Biochemist: The target is lincosamide nucleotidyltransferase A/C/D/E from Actinomycetes: MEGSEVARIAAWLAARGVVYQCNGGWAVDALVGRQTRPHGDLDVFLDAAAVADAVAWLEQDGYGVAEDWLPVRVELRAEGRAVDPHPMRLEPNGDGVQALLDGGSIVHPVASRTIGRVAGFPVVVADAARLIALRAGYELRAVDRHDLALLRSLEAAPTTT

The starting minibinder is: MRKLNKAERKEVSEAFIAELVELKKNGEDSQAAAMANAEEFAEKHGVDLEDVKEWVDEFTRPI

A model of the two together, with the target as the first chain:
């Protein structure tokens, strides 16, 4: 999946004022400010009220529904492109509550949202500390170790004042 | 082996997720426990094993 496609999706969400964030591998590279590895998909966590419109727009652009686990998540694919919308219920304070496949939930704090860059375009992402925390508690793949090393490097870097 | 259509795939994938939920309720919440069942499920339901492995990843990694 190309970074220009990520930027195109982020621009569509921004133009409609949709509250969203990215937490996956593209979010890590957005914080780094360059693509550090291949990414097969984009995980996007967005206002549940906007999910139907986002899916319809992606389908009009040639995506097909590959997995339908709504209201928890949906997975869409086109040639060389994949988008995984995750509905979240917005709280009055701006936090997003995501339902999980196991029947649980997770809170995505608005305080942890920041701006990264993909292909030179702004993308809303969780911050480095949150992205590290989200990767705790399960067996790590090689790509997870790659991403965690980058995130830890970002947190360890001296802040120049 | 015939490819599942969208409705068949939704039904089968939801059935697998329900099995994973039951394993978790019984204290089997590790990815290794879920992967141990993936080959049997894929064979039983005529689903690509790599797809079932991906469903385990989606269940265990909600980010």
């Amino acid at each position: 999946m190309e970074g220009s496609e990520v930027a195109r999706i982020a621009a569509w969400l921004a133009a409609r004022g949709v509250v969203y964030q990215c937490n996956g591998g593209w979010a890590v590279d957005a914080l780094v400010g360059r693509q550090t590895r291949p990414h097969g998909d984009l995980d996007v966590f967005l206002d549940a009220a906007a999910v139907a419109d986002a899916v319809a727009w992606l389908e009009q652009d040639g995506y097909g529904v590959a997995e339908d686990w709504l209201p928890v998540r949906v997975e869409l694919r086109a040639e060389g492109r994949a988008v995984d919308p995750h509905p979240m219920r917005l709280e009055p304070n701006g936090d997003g509550v995501q339902a999980l496949l196991d029947g649980g939930s997770i809170v995505h704090p608005v305080a942890s949202r920041t701006i990264g860059r993909v292909a030179g375009f702004p993308v809303v992402v969780a911050d480095a500390a949150r992205l590290i925390a989200l990767r705790a508690g399960y067996e790590l793949r090689a790509v997870d170790r790659h991403d965690l090393a980058l995130l830890r490097s970002l947190e360890a870097a001296p802040t120049t004042t | 082996m015939r490819k599942l259509n969208k409705a068949e795939r939704k039904e089968v994938s939801e059935a697998f997720i329900a099995e994973l939920v039951e394993l978790k309720k019984n204290g089997e919440d590790s990815q290794a426990a879920a992967m141990a069942n993936a080959e049997e499920f894929a064979e039983k339901h005529g689903v690509d094993l790599e797809d079932v492995k991906e469903w385990v990843d989606e269940f265990t990694r909600p980010i």

Structural biologist: All structures and outcomes here are predictions, not measurements, and real binding may differ.

Biochemist: What do E58→D and R61→K do to the binder in round one?

Structural biologist: E58 touches target W69 and R73; R61 touches target Y138 and R141, hydrogen-bonds to E139's backbone and salt-bridges D144. The calculation disfavors the pair. No reliable placement emerges; perhaps the shorter side chains cannot reach their partners.

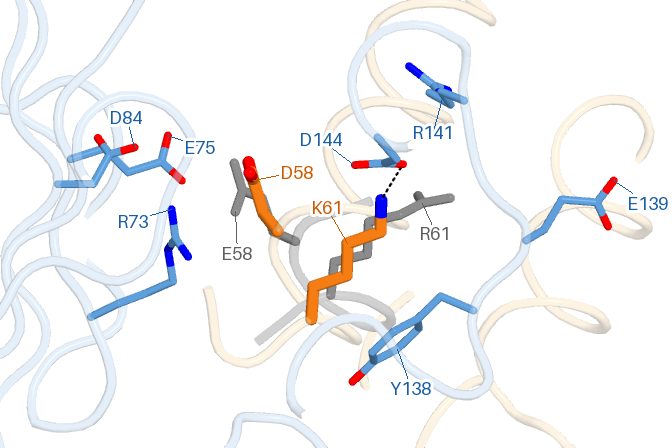
E58→D and R61→K near target R73 and D144, with old side chains gray, new ones orange and target residues blue. In every panel, a dashed line is a polar contact in that particular model; the description keeps to bonds found in a majority of the models.

Biochemist: And R9→K, E54→H, T60→R and I63→V?

Structural biologist: On the target, R9 contacts A66 and E67, E54 nothing steadily, T60 grazes Y138, and I63 touches L134 and R135. The set is predicted to be helpful and becomes the parent sequence. K9 and R60 keep those contacts, H54 hydrogen-bonds to target E75, and V63 nestles against target I106, H108 and L134, its backbone bonding to Y138. Either new attachment could explain the gain.

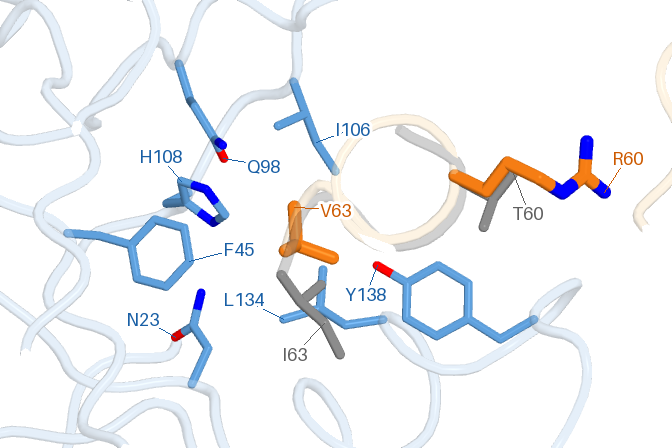
I63→V and T60→R with target I106, H108, L134 and Y138.

Biochemist: What about E14→M, V21→I, A34→M and H54→S?

Structural biologist: Only H54 has a steady partner, target E75. The calculation strongly disfavors this round. M14 and I21 reach target W69 and D102, but S54 loses E75, which may outweigh both additions.

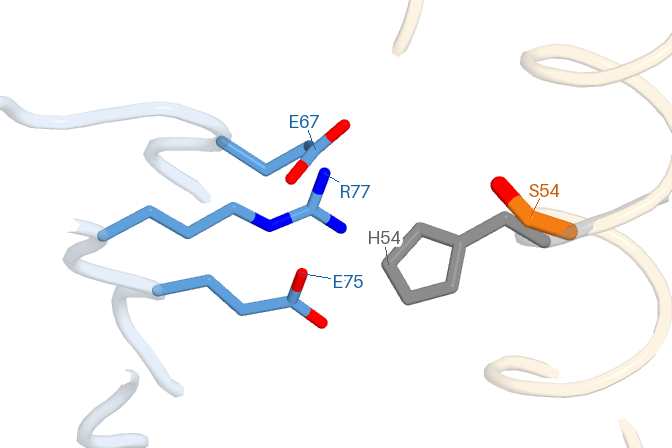
H54→S near target E67, E75 and R77.

Biochemist: K6→M, W55→N, E58→F and F59→Y?

Structural biologist: K6 grazes target V65, W55 contacts target E67 and W69, E58 target W69, R73 and E75, and F59 target L101 and D102. These changes are predicted to be very harmful. The binder's position becomes uncertain, possibly through losing W55's large ring.

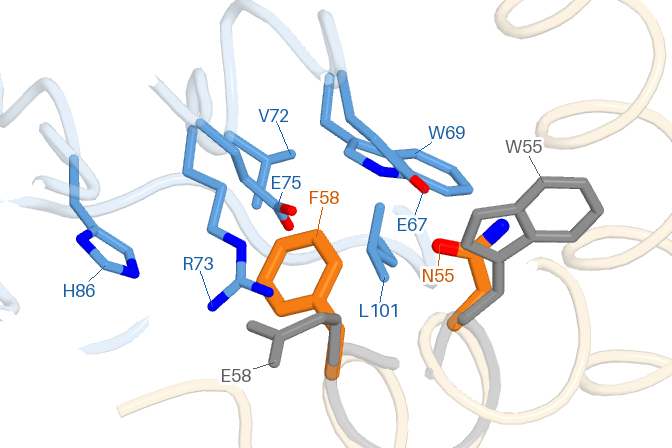
E58→F and W55→N near target E67, W69 and R73.

Biochemist: How about K6→V, S13→G and E58→H?

Structural biologist: K6 grazes target V65, S13 hydrogen-bonds to target W69, and E58 pairs with target R73 near acidic E75 and D84. The calculation favors this set, which becomes the parent sequence. V6 rests against target V65 and A66, G13 only brushes W69, and H58 hydrogen-bonds to target E67, R73 and E75. Relieving charge repulsion plausibly contributes.

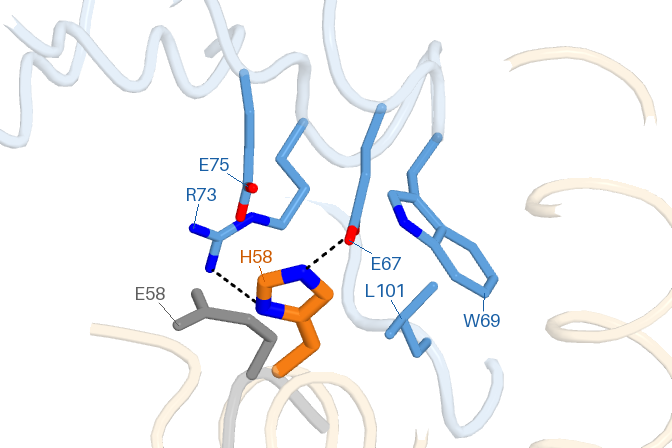
E58→H among target E67, W69, R73 and E75.

Biochemist: V6→Y, R60→I, R61→Q and P62→N?

Structural biologist: V6 touches target V65 and A66, R60 grazes target Y138, R61 pairs with target D144, and P62 contacts target Q98, L100 and Y138. The round is strongly disfavored by the calculation, with no dependable complex. Losing arginine's charge and proline's rigidity may unsettle the binder's tail.

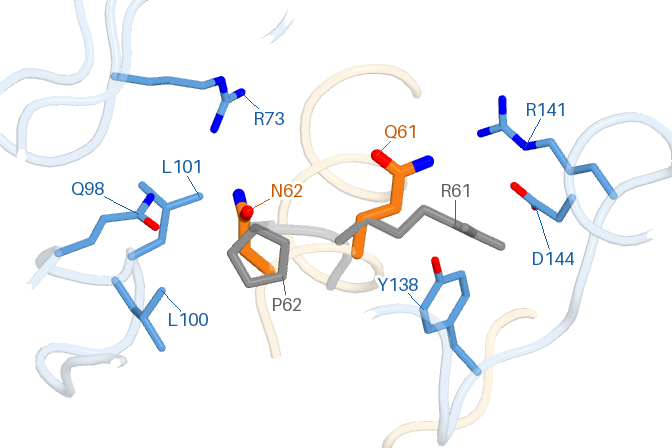
R61→Q and P62→N near target Q98, Y138 and D144.

Biochemist: What happens with I17→V and R61→F?

Structural biologist: I17, in the first helix, touches target W69 and L101; R61 bonds to target E139 and D144. The pair is predicted to be harmful. V17 keeps its partners, but F61 retains only target Y138, suggesting that a ring cannot replace arginine's polar bonds.

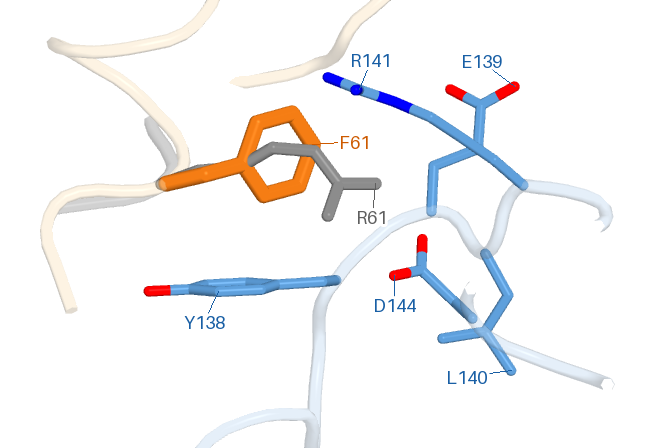
R61→F beside target Y138, E139 and D144.

Biochemist: K10→W, E14→Q, H54→M and F59→M?

Structural biologist: K10 and E14 skim the target's D68–L70 stretch, while H54 and F59 contact target E75 and D102, respectively. The calculation heavily disfavors these changes. Placement is unreliable, perhaps partly because methionine cannot reproduce H54's hydrogen bond.

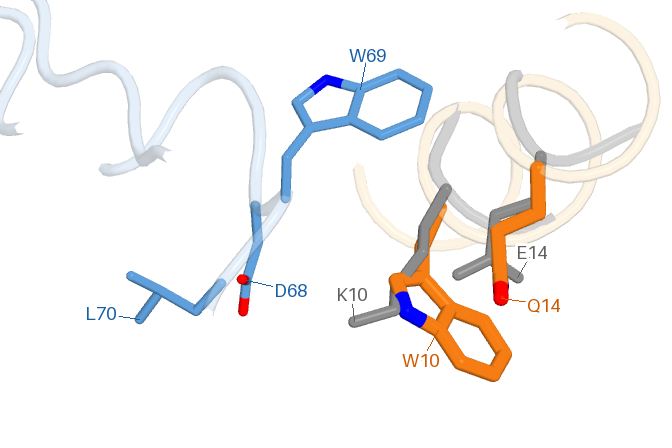
K10→W and E14→Q, overlaid on the parent's pose, near target D68, W69 and L70.

Biochemist: And W55→M, R61→E and V63→I?

Structural biologist: W55 hydrogen-bonds to target E67, R61 pairs with target D144, and V63 touches target I106, H108 and L134. This is predicted to be very harmful, leaving no clear binding arrangement. Glutamate would plausibly repel D144, though its effect is not isolated.

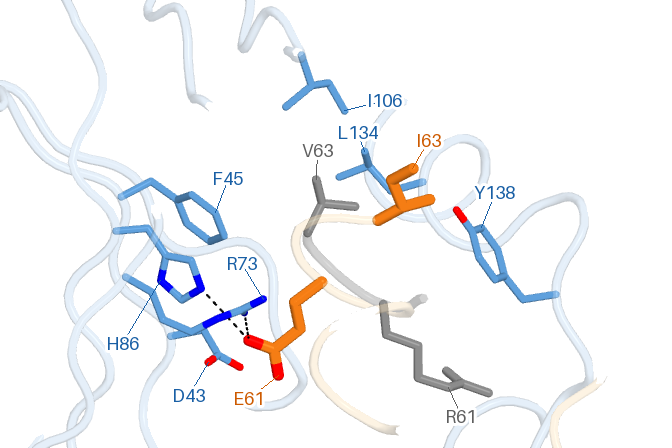
V63→I and R61→E with target I106, L134 and Y138.

Biochemist: What about W55→M with V63→L?

Structural biologist: W55 contacts target E67 and W69, and V63 sits in that same pocket. The calculation strongly disfavors the pair. Placement is uncertain even with R61 intact; losing the indole, crowding the pocket or both could be responsible.

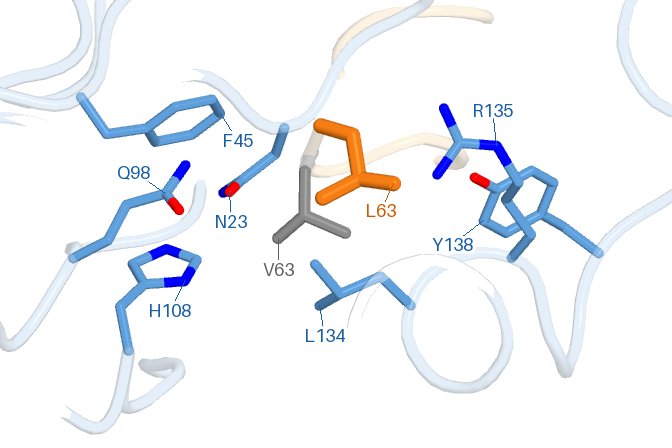
V63→L near target H108, L134 and Y138.

Biochemist: E14→K, R60→Y and R61→L?

Structural biologist: E14 and R60 graze target W69 and Y138, while R61 bonds to target E139 and D144. The changes are predicted to be very harmful. K14 still grazes W69, Y60 has no steady partner, and L61 keeps only Y138, again pointing to arginine's lost polar bonds.

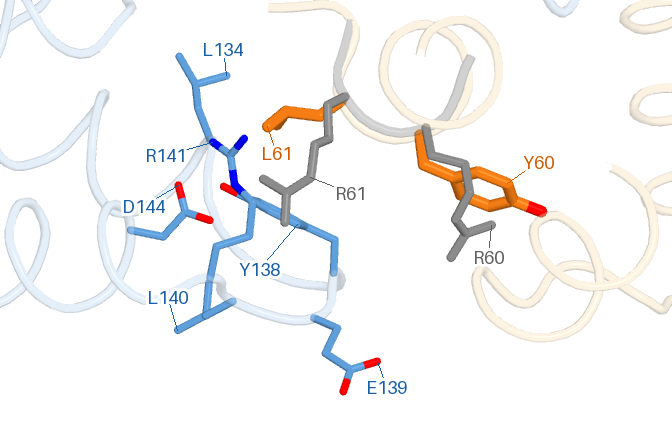
R61→L and R60→Y near target Y138, E139 and D144.

Biochemist: G13→S, R60→Y and R61→F?

Structural biologist: G13 brushes target W69, and both arginines start as before. This round is strongly disfavored by the calculation. S13 regains its hydrogen bond to W69, but F61 touches only target Y138, and H58 loses target E67. The restored bond apparently cannot compensate.

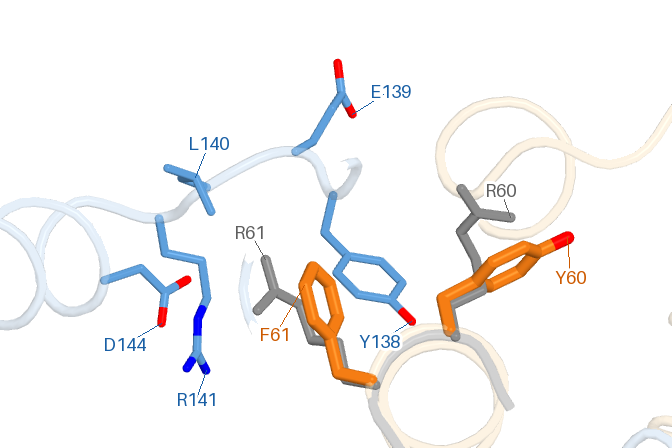
R61→F and R60→Y near target Y138, R141 and D144.

Biochemist: How do E14→D, H54→F, F59→W and R60→K fare?

Structural biologist: E14 and R60 make glancing contacts; H54 bonds to target E75, and F59 touches target D102. They are predicted to be very harmful together. No trustworthy complex emerges; the lost histidine bond or tryptophan's bulk might be why.

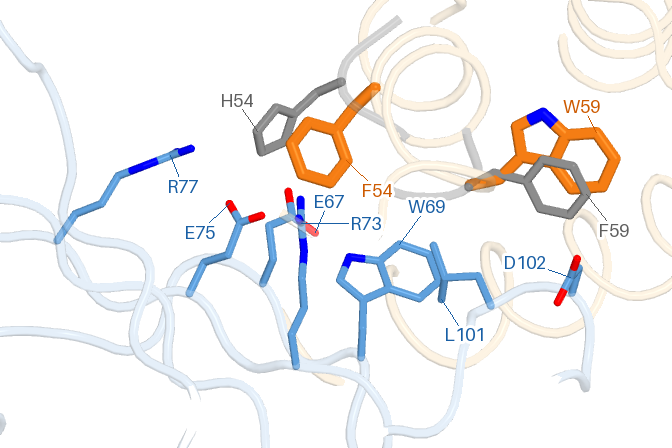
H54→F and F59→W near target E75, L101 and D102.

Biochemist: F59→K and V63→F?

Structural biologist: F59 touches target D102, and V63 target I106, H108 and L134. The calculation strongly disfavors the pair. K59 salt-bridges target E67 and E75 but approaches positive R73, while F63 lies against target N23, L134, R135 and Y138. The ring may be too large for valine's site.

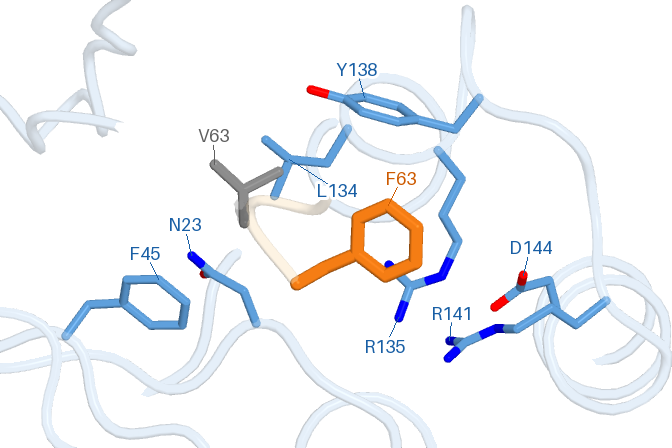
V63→F near target N23, L134, R135 and Y138.

Biochemist: And K9→M with V63→K?

Structural biologist: K9 touches target E67, and V63 occupies its pocket. This is predicted to be very harmful. M9 keeps E67, but K63 turns to target F45 and D43, and P62 loses its bond to target Q98. A salt bridge to D43 seems a poor trade for nonpolar packing.

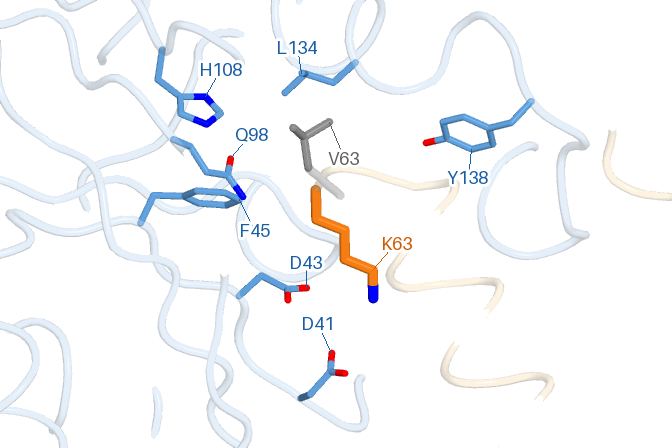
V63→K near target D43, F45 and L134.

Biochemist: V6→A, K10→R, F59→L and R61→A?

Structural biologist: V6 touches target V65 and A66, K10 skims target D68 and L70, F59 meets target D102, and R61 pairs with target D144. The calculation heavily disfavors the set. R10 bonds to the target's backbone and L59 reaches target W69, R73 and L101, but both alanines give up contacts, which probably costs more.

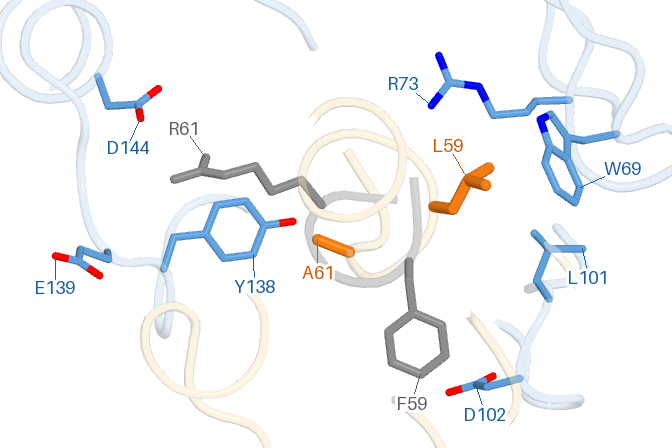
R61→A and F59→L with target W69, L101, Y138 and D144.

Biochemist: G13→A, R60→Q and P62→D?

Structural biologist: G13 and R60 hardly engage the target; P62 contacts target Q98, L100 and Y138. The round is predicted to be very harmful, and placement is unresolved. Aspartate may suit that largely nonpolar surface poorly.

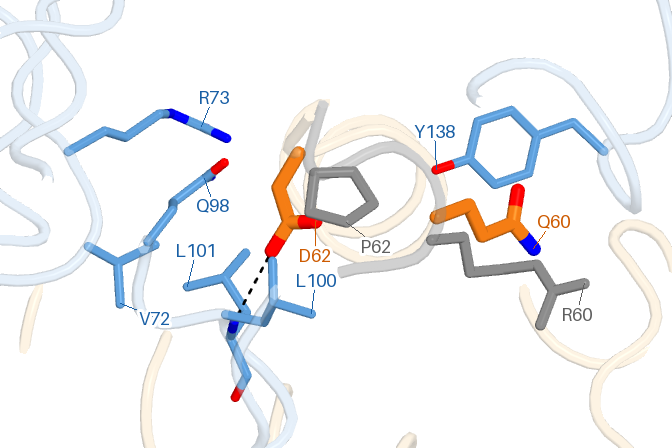
P62→D and R60→Q near target Q98, L100 and Y138.

Biochemist: What about Q31→D and H58→L?

Structural biologist: Q31, in the second helix, touches target E139; H58 hydrogen-bonds to target E67, R73 and E75. The calculation favors the pair, making this the parent sequence. L58 lies against target W69, R73 and L101, and binder K9 and D57 gain salt bridges to target E67 and R141. D31 sits near like-charged E139, so leucine's packing seems the likelier benefit, though neither change appears alone.

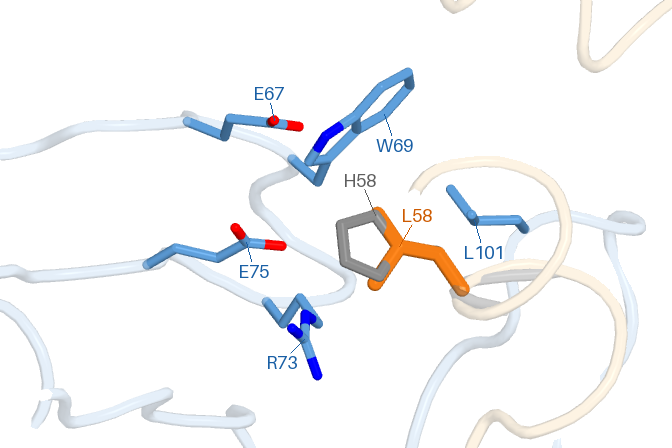
H58→L among target W69, R73 and L101.

Biochemist: E14→A, D31→W and P62→H?

Structural biologist: E14 grazes target W69, D31 neighbors target E139, and P62 contacts target Q98, L100 and Y138. The set is predicted to be harmful. A14 still grazes W69, W31 touches E139, and H62 reaches target I106 while V63 loses target I106 and H108. Histidine may displace its neighbor.

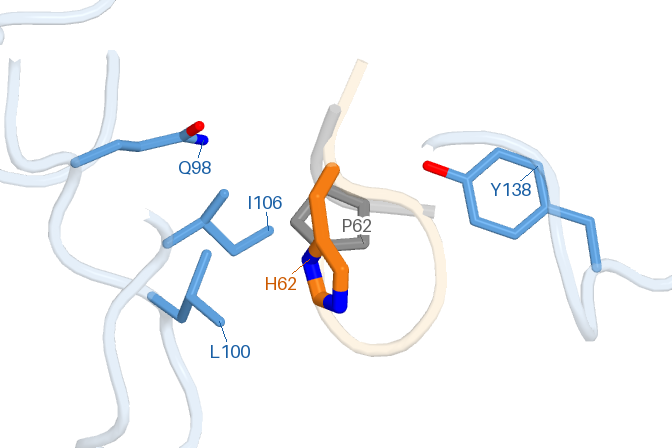
P62→H near target Q98, L100, I106 and Y138.

Biochemist: Which design comes out best?

Structural biologist: The parent sequence from round eighteen, strongly favored by the calculation over the start and with a confidently predicted interface: MRKLNVAEKKEVGEAFIAELVELKKNGEDSDAAAMANAEEFAEKHGVDLEDVKHWVDLFRRPV

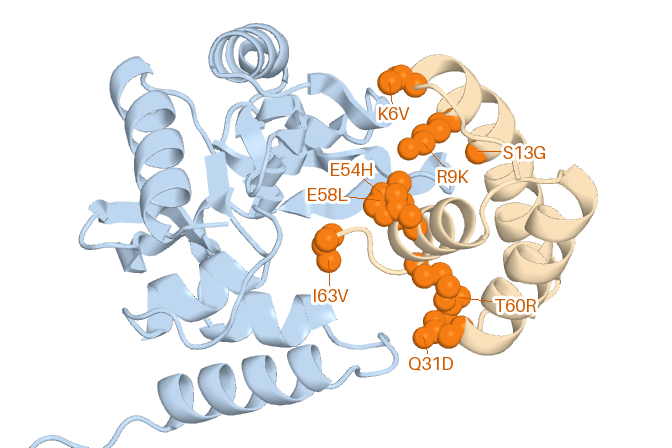
The final complex, with the target pale blue, the binder pale orange and side chains differing from the start as orange spheres.

Biochemist: So what does this target want from a binder?

Structural biologist: The predictions favor an interface carried by the binder's third helix and tail. In the helix, that means hydrogen-bonding rings, H54 and W55, facing target E75 and E67, and nonpolar L58 and F59 around target W69 and L101. Binder V6, K9, I17 and K24 add support from the first helix.

In the tail, they favor arginine at 61 for target E139 and D144, proline at 62 against target L100, and compact valine at 63 among target I106, H108 and L134. They argue against an acid at 58, bulk or charge at 63, and replacing H54, W55, F59, R61 or P62. Because every round combines changes, each single-position preference remains an inference.